The surface that this nanobody covers on MltG, a bacterial endolytic transglycosylase, is built from helices and loops. Nonpolar side chains, among them prolines, methionines and a tyrosine, form a patch bordered by acidic residues.

Target sequence: MFSRSMGERKVIKFMADHFWRRITPEMEGQAKDLGFTLDEIVTLASIVEKEGGKKDEKPMVAAVFHNRLKRRMRLQSDPTVIYDIEDFDGNLKKRHLEEKTPYNTYQIRGLPPGPICNPGLDAIVAALYPAPVDYLYFVSKNNGTHHFSLNLKSHNKAVITYQIKRRK

Starting binder: EVQLVESGGGQVETGGSLRLSCQASGSYGLIKQMAWFRQRPGKEREFVATISNFAGLQTYGSSVKGRFTISRDNAKSTVYLQMNSLKPEDTAVYYCYAKTKRGDSWGQGTQVTVSS

Predicted complex (target, then binder):
């Protein structure tokens, strides 16, 4: 039996602790102005990091998560589901999204209890200074960029375009 | 209280370039982030580009990515939008935006017209 997610959480906590040595007063002030603790910012940044994308996409991805938090929408981030899966085979299934685990943002509201990776500086800055947009959805274009949507209808069209039709 | 004044708009041919400026005055130290938005004829205002005051991280709207560059000169309290490879669909009123600790500030806008 492999308990990979438990060991990875301890390693990620250690890596996040090294981040604390580089925290500036400006970062602390900005987190406070946003209404977040520094731990929450690092947690959010870790999700932004694992969602992927180029450096200049991160402020837009962060904006989506900020907007969802403000509206009390679930974050619904696949990396947070994967983080808690024992024996993950690389294939994310419906049962994984439905299982109520501490990190599963399809089932919990708000942020998970802690980071899911050691976020880079770009992700931290994006979490502190998200793009000033109202998007609620995004989907990867599979080229390091994303399509962003204001509503579910537009998002579902983009999912078909970028995630389903490209398989053909 | 932050006041934003745009400049650099005008008329240019397709394929041309323009550089917009936005000078901030007043309580500049309260600004967290500056951005450009635009309103094309008959459309709602849309996001163009943003740059954070901390670390200078930039991001762009999909319709301008690769053609427009946002930059900042802190000594002049000014943010720039370099617009290259302009197209007629870039014709719009361009607005400077600042997110401050107390709220949002908008400039009055500057017209950019790209002729065929």
């Amino acid at each position: 039996m492999f308990s990979r997610s438990m060991g990875e959480r301890k390693v990620i906590k250690f890596m996040a602790d090294h981040f604390w040595r580089r925290i500036t007063p400006e970062m602390e002030g900005q987190a406070k102005d946003l209404g977040f603790t520094l731990d929450e910012i690092v947690t959010l940044a870790s999700i932004v990091e694992k969602e992927g994308g180029k450096k200049d996409e991160k402020p837009m991805v962060a904006a989506v998560f900020h907007n969802r938090l403000k509206r009390r929408m679930r974050l619904q981030s696949d990396p947070t589901v994967i983080y808690d899966i024992e024996d993950f085979d690389g294939n994310l299934k419906k049962r994984h999204l439905e299982e109520k685990t501490p990190y599963n943002t399809y089932q919990i509201r708000g942020l998970p209890p802690g980071p899911i990776c050691n976020p880079g500086l770009d992700a931290i800055v994006a979490a502190l200074y998200p793009a000033p947009v109202d998007y609620l959805y995004f989907v990867s274009k599979n080229n390091g960029t994303h399509h962003f949507s204001l509503n579910l209808k537009s998002h579902n069209k983009a999912v078909i375009t970028y995630q389903i039709k490209r398989r053909k | 209280e932050v006041q934003l004044v745009e400049s650099g708009g005008g008329q240019v041919e397709t394929g041309g370039s323009l550089r917009l400026s936005c000078q901030a005055s007043g309580s500049y130290g309260l600004i967290k982030q500056m951005a450009w938005f635009r309103q094309r004829p008959g459309k709602e205002r849309e996001f163009v580009a943003t740059i954070s005051n901390f670390a200078g991280l930039q991001t762009y709207g999909s319709s301008v990515k690769g053609r427009f560059t946002i930059s900042r000169d802190n000594a002049k309290s000014t943010v720039y939008l370099q617009m290259n490879s302009l197209k007629p669909e870039d014709t719009a009123v361009y607005y400077c935006y600042a997110k401050t600790k107390r709220g949002d500030s908008w400039g009055q806008g500057t017209q950019v017209t790209v002729s065929s």

All structures and binding outcomes here are computed predictions, and none is measured in an assay. Residues are numbered sequentially along each chain, without an antibody numbering scheme. Each step applies mutations to the working design, the best binder so far, and is judged against it.

## Step 1: A55Y

Binder Ala55, in CDR2, rests against target Val125. As a result of A55Y, predicted affinity increases, and the mutation is kept. The tyrosine retains that contact, reaches target Met27 and Tyr129, and hydrogen-bonds to target Thr24. Its ring and hydroxyl probably suit this partly polar patch, although neighbouring binder Phe54 gives up most of its own contacts.

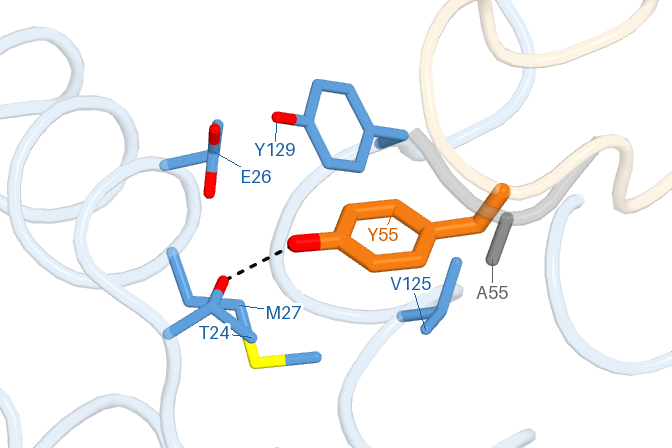
A55Y beside target Thr24, Met27, Val125 and Tyr129, with the old side chain gray, the new one orange and target residues blue. Each close-up shows one of several predicted models, with close polar atoms joined by dashes; the text goes by what most predictions agree on, which may be fewer bonds.

## Step 2: K32R and T59F

In CDR1, binder Lys32 hydrogen-bonds to target Gln30, forms a salt bridge with Asp33 and touches Tyr129. In CDR2, binder Thr59 hydrogen-bonds to the backbone of target Asp56 and lies against Pro59 and Met60. The prediction classes the double mutant as strongly affinity-reducing. No reliable bound arrangement emerges. Phenylalanine cannot make threonine's side-chain hydrogen bond, but either mutation could be responsible.

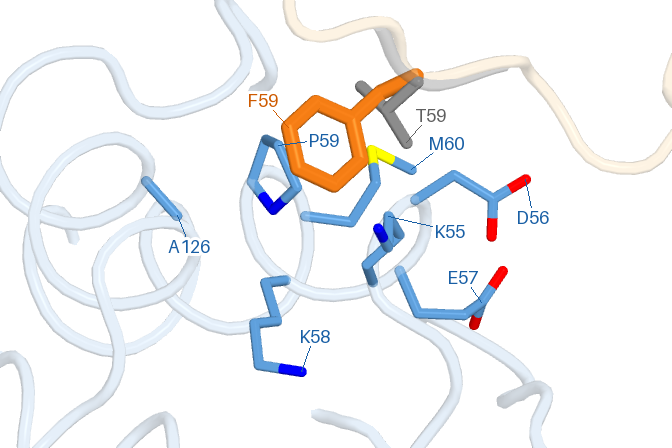
T59F, laid onto the earlier pose, near target Asp56, Pro59 and Met60.

## Step 3: Q33V and S52A

Binder Gln33, in CDR1, hydrogen-bonds to the backbone of target Tyr129 and Pro130, while binder Ser52, in CDR2, touches the same tyrosine. Together, Q33V and S52A leave predicted binding about as it is, and neither is adopted. Val33 meets target Tyr129 and Pro132, and Ala52 keeps the tyrosine contact. Nonpolar packing may offset the lost hydrogen bonding.

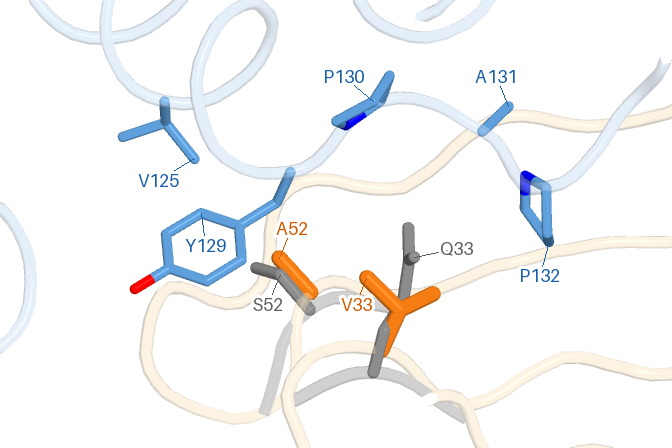
Q33V and S52A beside target Tyr129, Pro130 and Pro132.

## Step 4: T59R and Y97F

Binder Thr59 holds the backbone of target Asp56, and binder Tyr97, in CDR3, leans on target Pro132. With T59R and Y97F, the binder is predicted to bind far less tightly. Its placement becomes uncertain. A long arginine in a threonine's space seems more disruptive than the loss of a hydroxyl from tyrosine, though the effects are not separated.

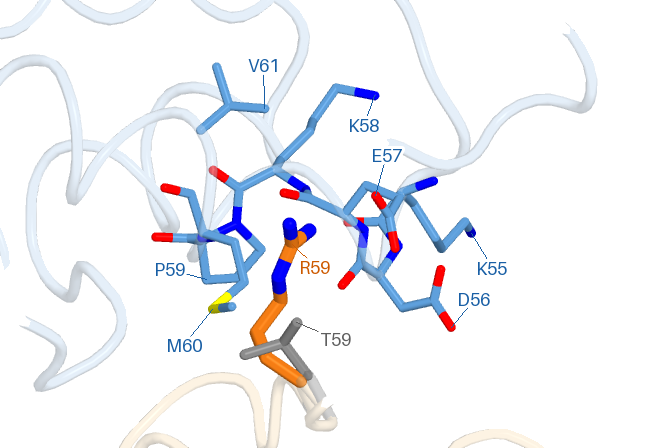
T59R, laid onto the earlier pose, near target Asp56, Glu57 and Pro59.

## Step 5: T50L, Y55I, L57G and T59S

In CDR2, Thr50 touches target Ala131 and Pro132, Tyr55 spans the patch around target Met27, Leu57 covers target Pro59, Val125 and Ala126, and Thr59 bonds to target Asp56. According to the prediction, these mutations make the binder much worse at holding the target. There is no dependable complex to inspect, but several fitted surfaces are probably disturbed at once.

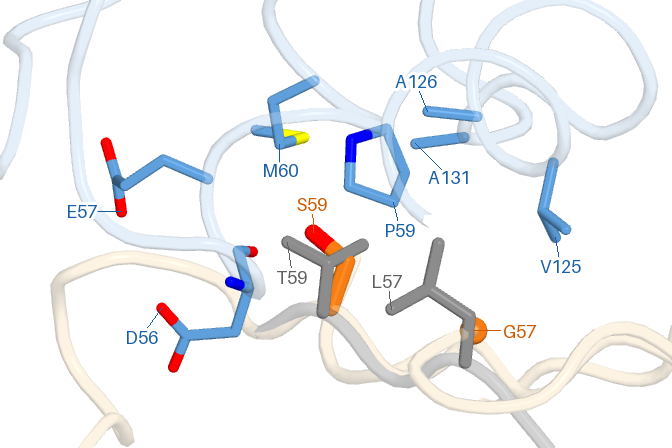
T59S and L57G, laid onto the earlier pose, near target Asp56, Pro59 and Val125.

## Step 6: Y55A and T59Y

Binder Tyr55 and Thr59 hydrogen-bond to target Thr24 and Asp56, respectively. As a result of Y55A and T59Y, predicted affinity falls sharply, and the binder has no clear position on the target. This variant differs from the starting sequence only by T59Y, which suggests that an aromatic ring fits poorly there.

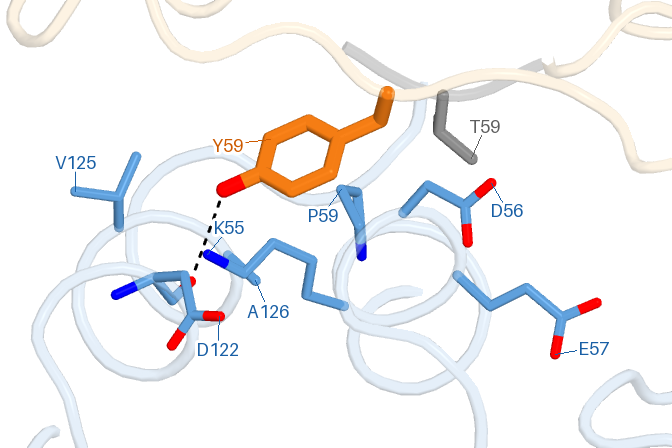
T59Y near target Asp56, Pro59 and Val125.

## Step 7: L57F

Binder Leu57 sits among target Pro59, Val125 and Ala126. The L57F mutant is computed to be strongly affinity-reducing. The ring keeps target Val125 but leaves Pro59 and Ala126 for Lys55, Leu121 and Asp122, and binder Tyr55 loses its hydrogen bond. Phenylalanine seems too bulky for leucine's niche, so being nonpolar is not enough.

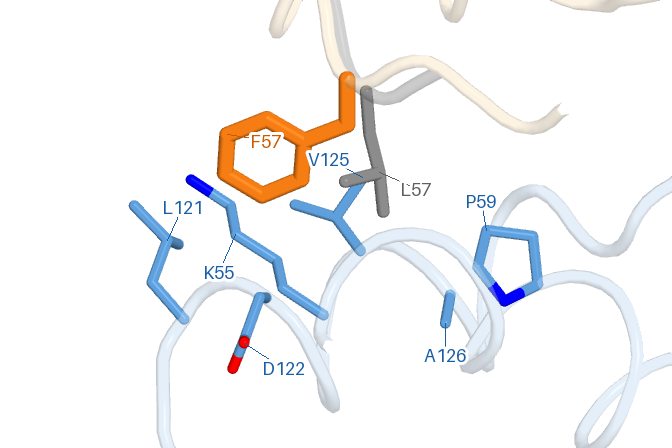
L57F among target Lys55, Pro59, Leu121, Asp122 and Val125.

## Step 8: Q33K, A35P, Y55T and Y97G

Binder Gln33 bonds to the target backbone at Tyr129 and Pro130, and binder Tyr55 to target Thr24. Binder Tyr97 rests on target Pro132, which binder Ala35 only grazes. The four mutations greatly weaken predicted binding. No trustworthy interface results. Losing two aromatic side chains could contribute, as could proline's constraint on the binder's backbone.

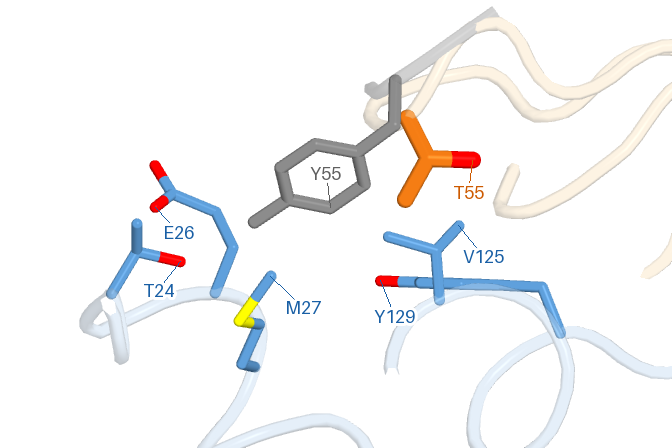
Y55T, laid onto the earlier pose, near target Thr24, Met27 and Tyr129.

## Step 9: Q33V

Binder Gln33 offers its amide to the backbone of target Tyr129 and Pro130. With Q33V alone, the modelled binder appears to bind less tightly. Valine again touches target Tyr129 and Pro132, while binder Phe47 loses that proline. The new packing apparently fails to repay these losses and the missing hydrogen bonding. Comparison with step 3 suggests that S52A compensates when valine is present.

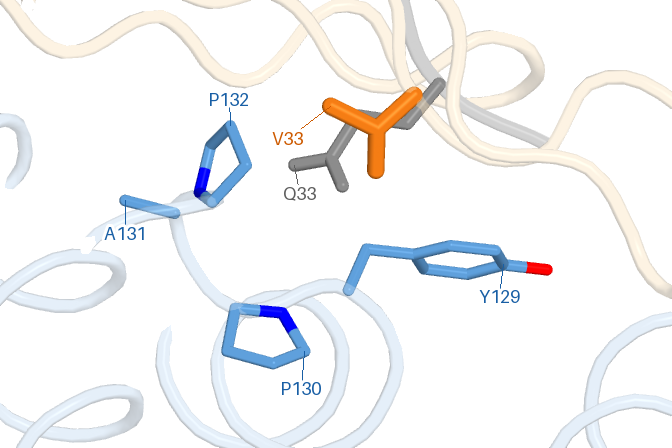
Q33V beside the target loop from Tyr129 to Pro132.

## Step 10: L57T

Binder Leu57 bridges target Pro59, Val125 and Ala126. According to the prediction, L57T makes the binder worse at holding the target. The shorter, more polar threonine only brushes target Pro59 and Val125. Taken with L57F, this points to a site matched to leucine's size and shape.

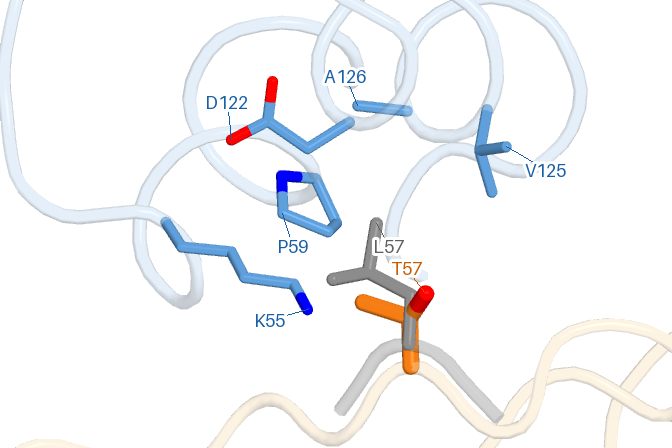
L57T near target Pro59, Val125 and Ala126.

## Step 11: K101S

Binder Lys101, in CDR3, forms a salt bridge with target Asp33. After K101S, predicted affinity holds, and the working design keeps its lysine. Serine makes no lasting contact with the target. The bridge may be worth little because water competes for surface charges and binder Lys32 already pairs with the same aspartate.

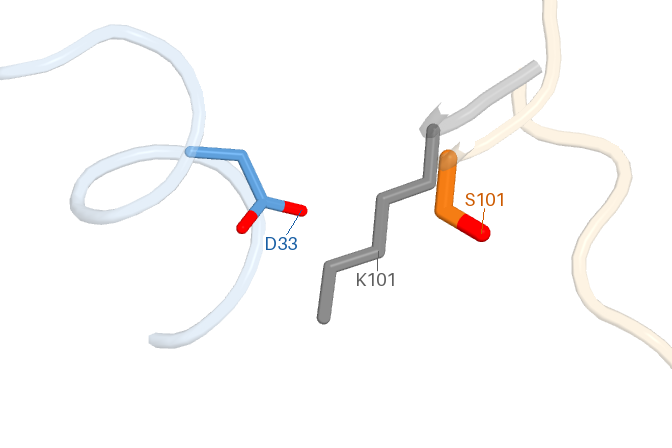
K101S near target Asp33.

## Step 12: S52F and L57I

Binder Ser52 lies against target Tyr129, and binder Leu57 against target Pro59, Val125 and Ala126. The prediction classes this pair of mutations as strongly affinity-reducing. The bound geometry is unresolved. Phenylalanine may crowd the target tyrosine, although isoleucine's different branching could also matter.

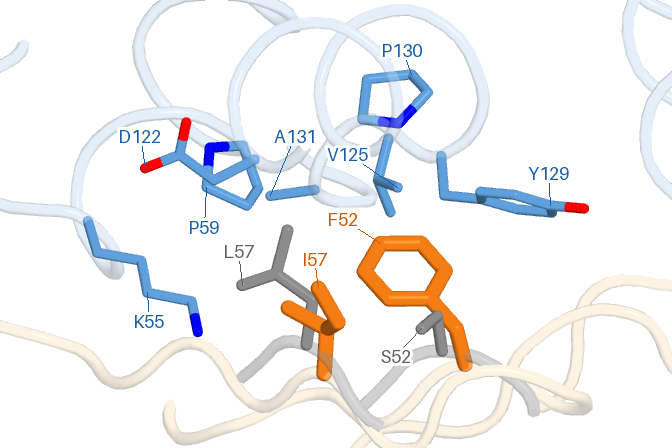
L57I and S52F near target Pro59, Val125 and Tyr129.

## Step 13: A35V, F54L, Y55R and T59I

Binder Ala35 skims target Pro132, binder Phe54 touches target Glu26, and binder Tyr55 and Thr59 bond to target Thr24 and Asp56. These mutations together severely weaken predicted binding. The binder cannot be placed with confidence. Isoleucine keeps threonine's branching but lacks its hydroxyl, one possible cause among several.

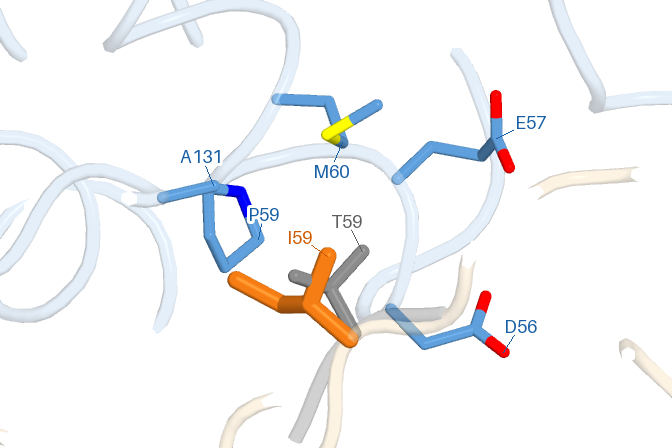
T59I, laid onto the earlier pose, near target Asp56, Pro59 and Met60.

## Step 14: S52A, F54L, Q58T and R102N

In CDR2, Ser52 touches target Tyr129, Phe54 touches target Glu26, and Gln58 grazes target Asp56 and Pro59. Arg102, in CDR3, has no steady partner on the target. With these mutations, the binder is predicted to bind more tightly, and all four enter the working design.

Ala52 keeps target Tyr129, and Leu54 meets target Met27 and Tyr129. Binder Tyr55 gains target Leu121 while losing Tyr129 and the bond to Thr24. Thr58 and Asn102 add no contacts. Better nonpolar packing around the target tyrosine is a plausible cause, but no single mutation can take the credit.

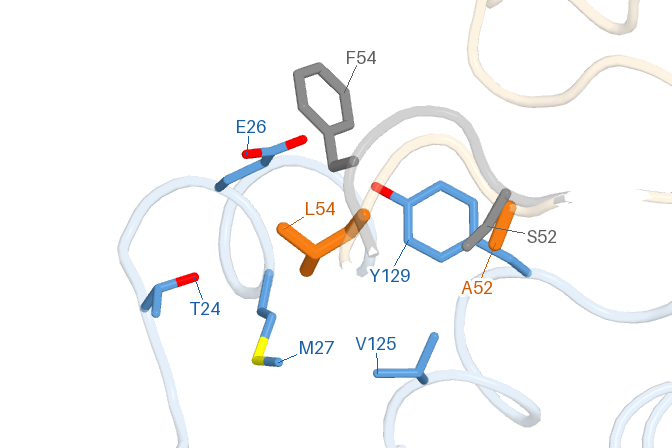
F54L and S52A beside target Glu26, Met27 and Tyr129.

## Step 15: G103S

Binder Gly103, in CDR3, makes no persistent contact with the target. According to the prediction, G103S makes the binder no better or worse at holding it, and glycine stays. Serine also remains clear of the interface, which probably explains the indifference.

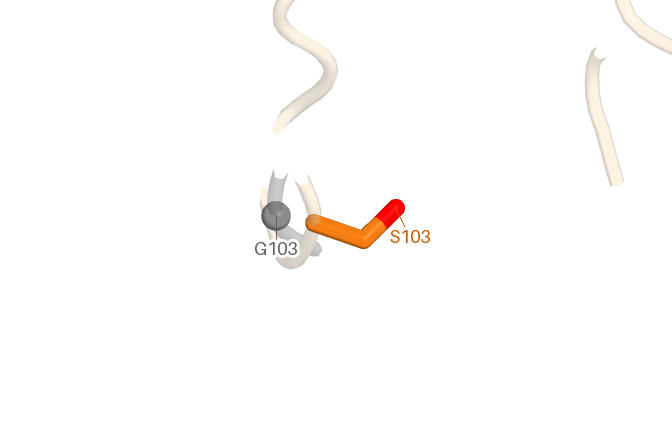
G103S, with no target residue close enough to be drawn.

## Step 16: T50L

Binder Thr50 fits against target Ala131 and Pro132. As a result of T50L, predicted affinity drops steeply. No convincing complex remains, probably because leucine needs more room than this loop allows. The same mutation may have been enough to cause the loss in step 5.

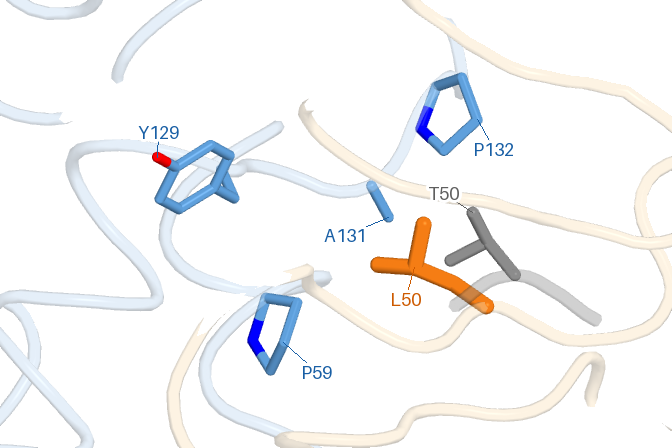
T50L beside target Ala131 and Pro132.

## Step 17: K32W, Y55L, L57D and T59K

Binder Lys32 pairs with target Asp33, and binder Tyr55 now touches target Leu121 and Val125. Binder Leu57 fills its niche beside target Asp122, and binder Thr59 bonds to target Asp56. The combined mutant is computed to be strongly affinity-reducing. Its contacts cannot be read reliably, but removing a salt bridge and putting a charge in a largely nonpolar niche could both be costly.

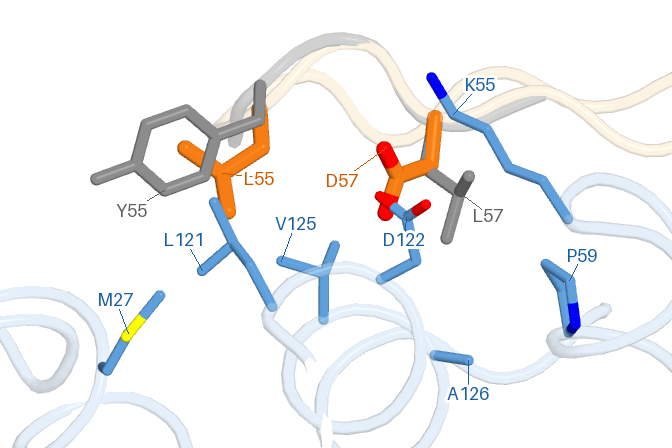
L57D and Y55L, laid onto the earlier pose, near target Pro59, Leu121, Asp122 and Val125.

## Step 18: Q33V and N53R

Binder Gln33 still bonds to the backbone of target Tyr129 and Pro130, while binder Asn53, in CDR2, scarcely reaches target Glu26. Together, Q33V and N53R strengthen predicted binding, and both are kept. Val33 rests on target Tyr129, and Arg53 finds no steady partner. Binder Leu54 shifts to target Glu26, and binder Tyr55 leaves target Leu121 to recover Tyr129 and the bond to Thr24.

Ala52 may make valine acceptable, as steps 3 and 9 suggest, and arginine may be drawn to the acidic surface from a distance. The contacts do not settle the cause.

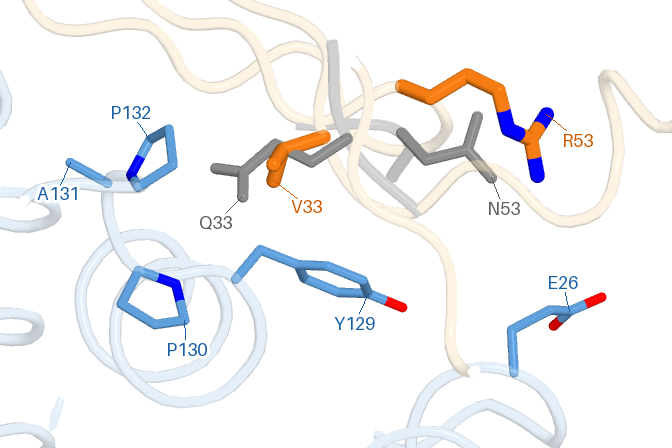
Q33V and N53R near target Glu26, Tyr129 and Pro130.

## The resulting binder

The best design comes from step 18 and is predicted to bind far better than the start. It carries Q33V, S52A, N53R, F54L, A55Y, Q58T and R102N, and its interface is modelled with confidence.

Final sequence: EVQLVESGGGQVETGGSLRLSCQASGSYGLIKVMAWFRQRPGKEREFVATIARLYGLTTYGSSVKGRFTISRDNAKSTVYLQMNSLKPEDTAVYYCYAKTKNGDSWGQGTQVTVSS

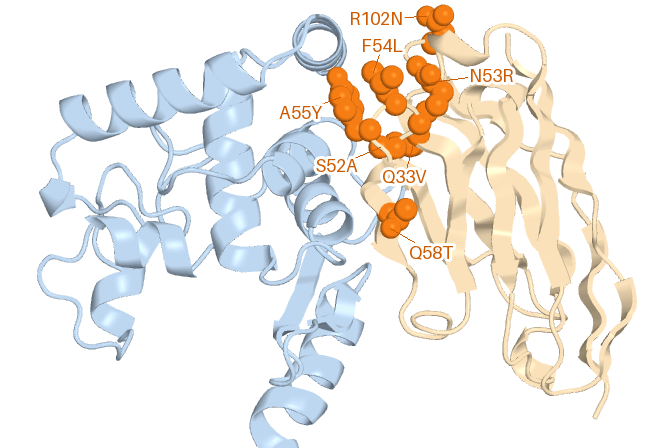
The whole final complex, with the target pale blue, the binder pale orange and side chains that differ from the start as orange spheres.

The predictions favor a closely fitted CDR2. Binder position 55 suits a tyrosine, which covers target Met27, Val125 and Tyr129 and can bond to Thr24. Position 57 prefers leucine to either phenylalanine or threonine, and position 50 prefers compact threonine to leucine. Binder Thr59, bonded to the target backbone, is best retained: every variant replacing it fares far worse, though each carries other mutations too.

Around target Tyr129, the predictions favor small nonpolar residues in combination, with binder Val33 accompanied by Ala52. Binder Tyr97 and the framework residues Phe37 and Phe47 surround target Pro132 with aromatic rings, although none is tested alone. At the acidic edge, binder Lys32 engages target Gln30 and Asp33, while the salt bridge from binder Lys101 appears dispensable. The changes to avoid are added bulk at binder positions 50 and 57, and probably at 52 and 59, a short polar residue at 57, and the loss of Gln33's hydrogen bonding without a supporting change nearby.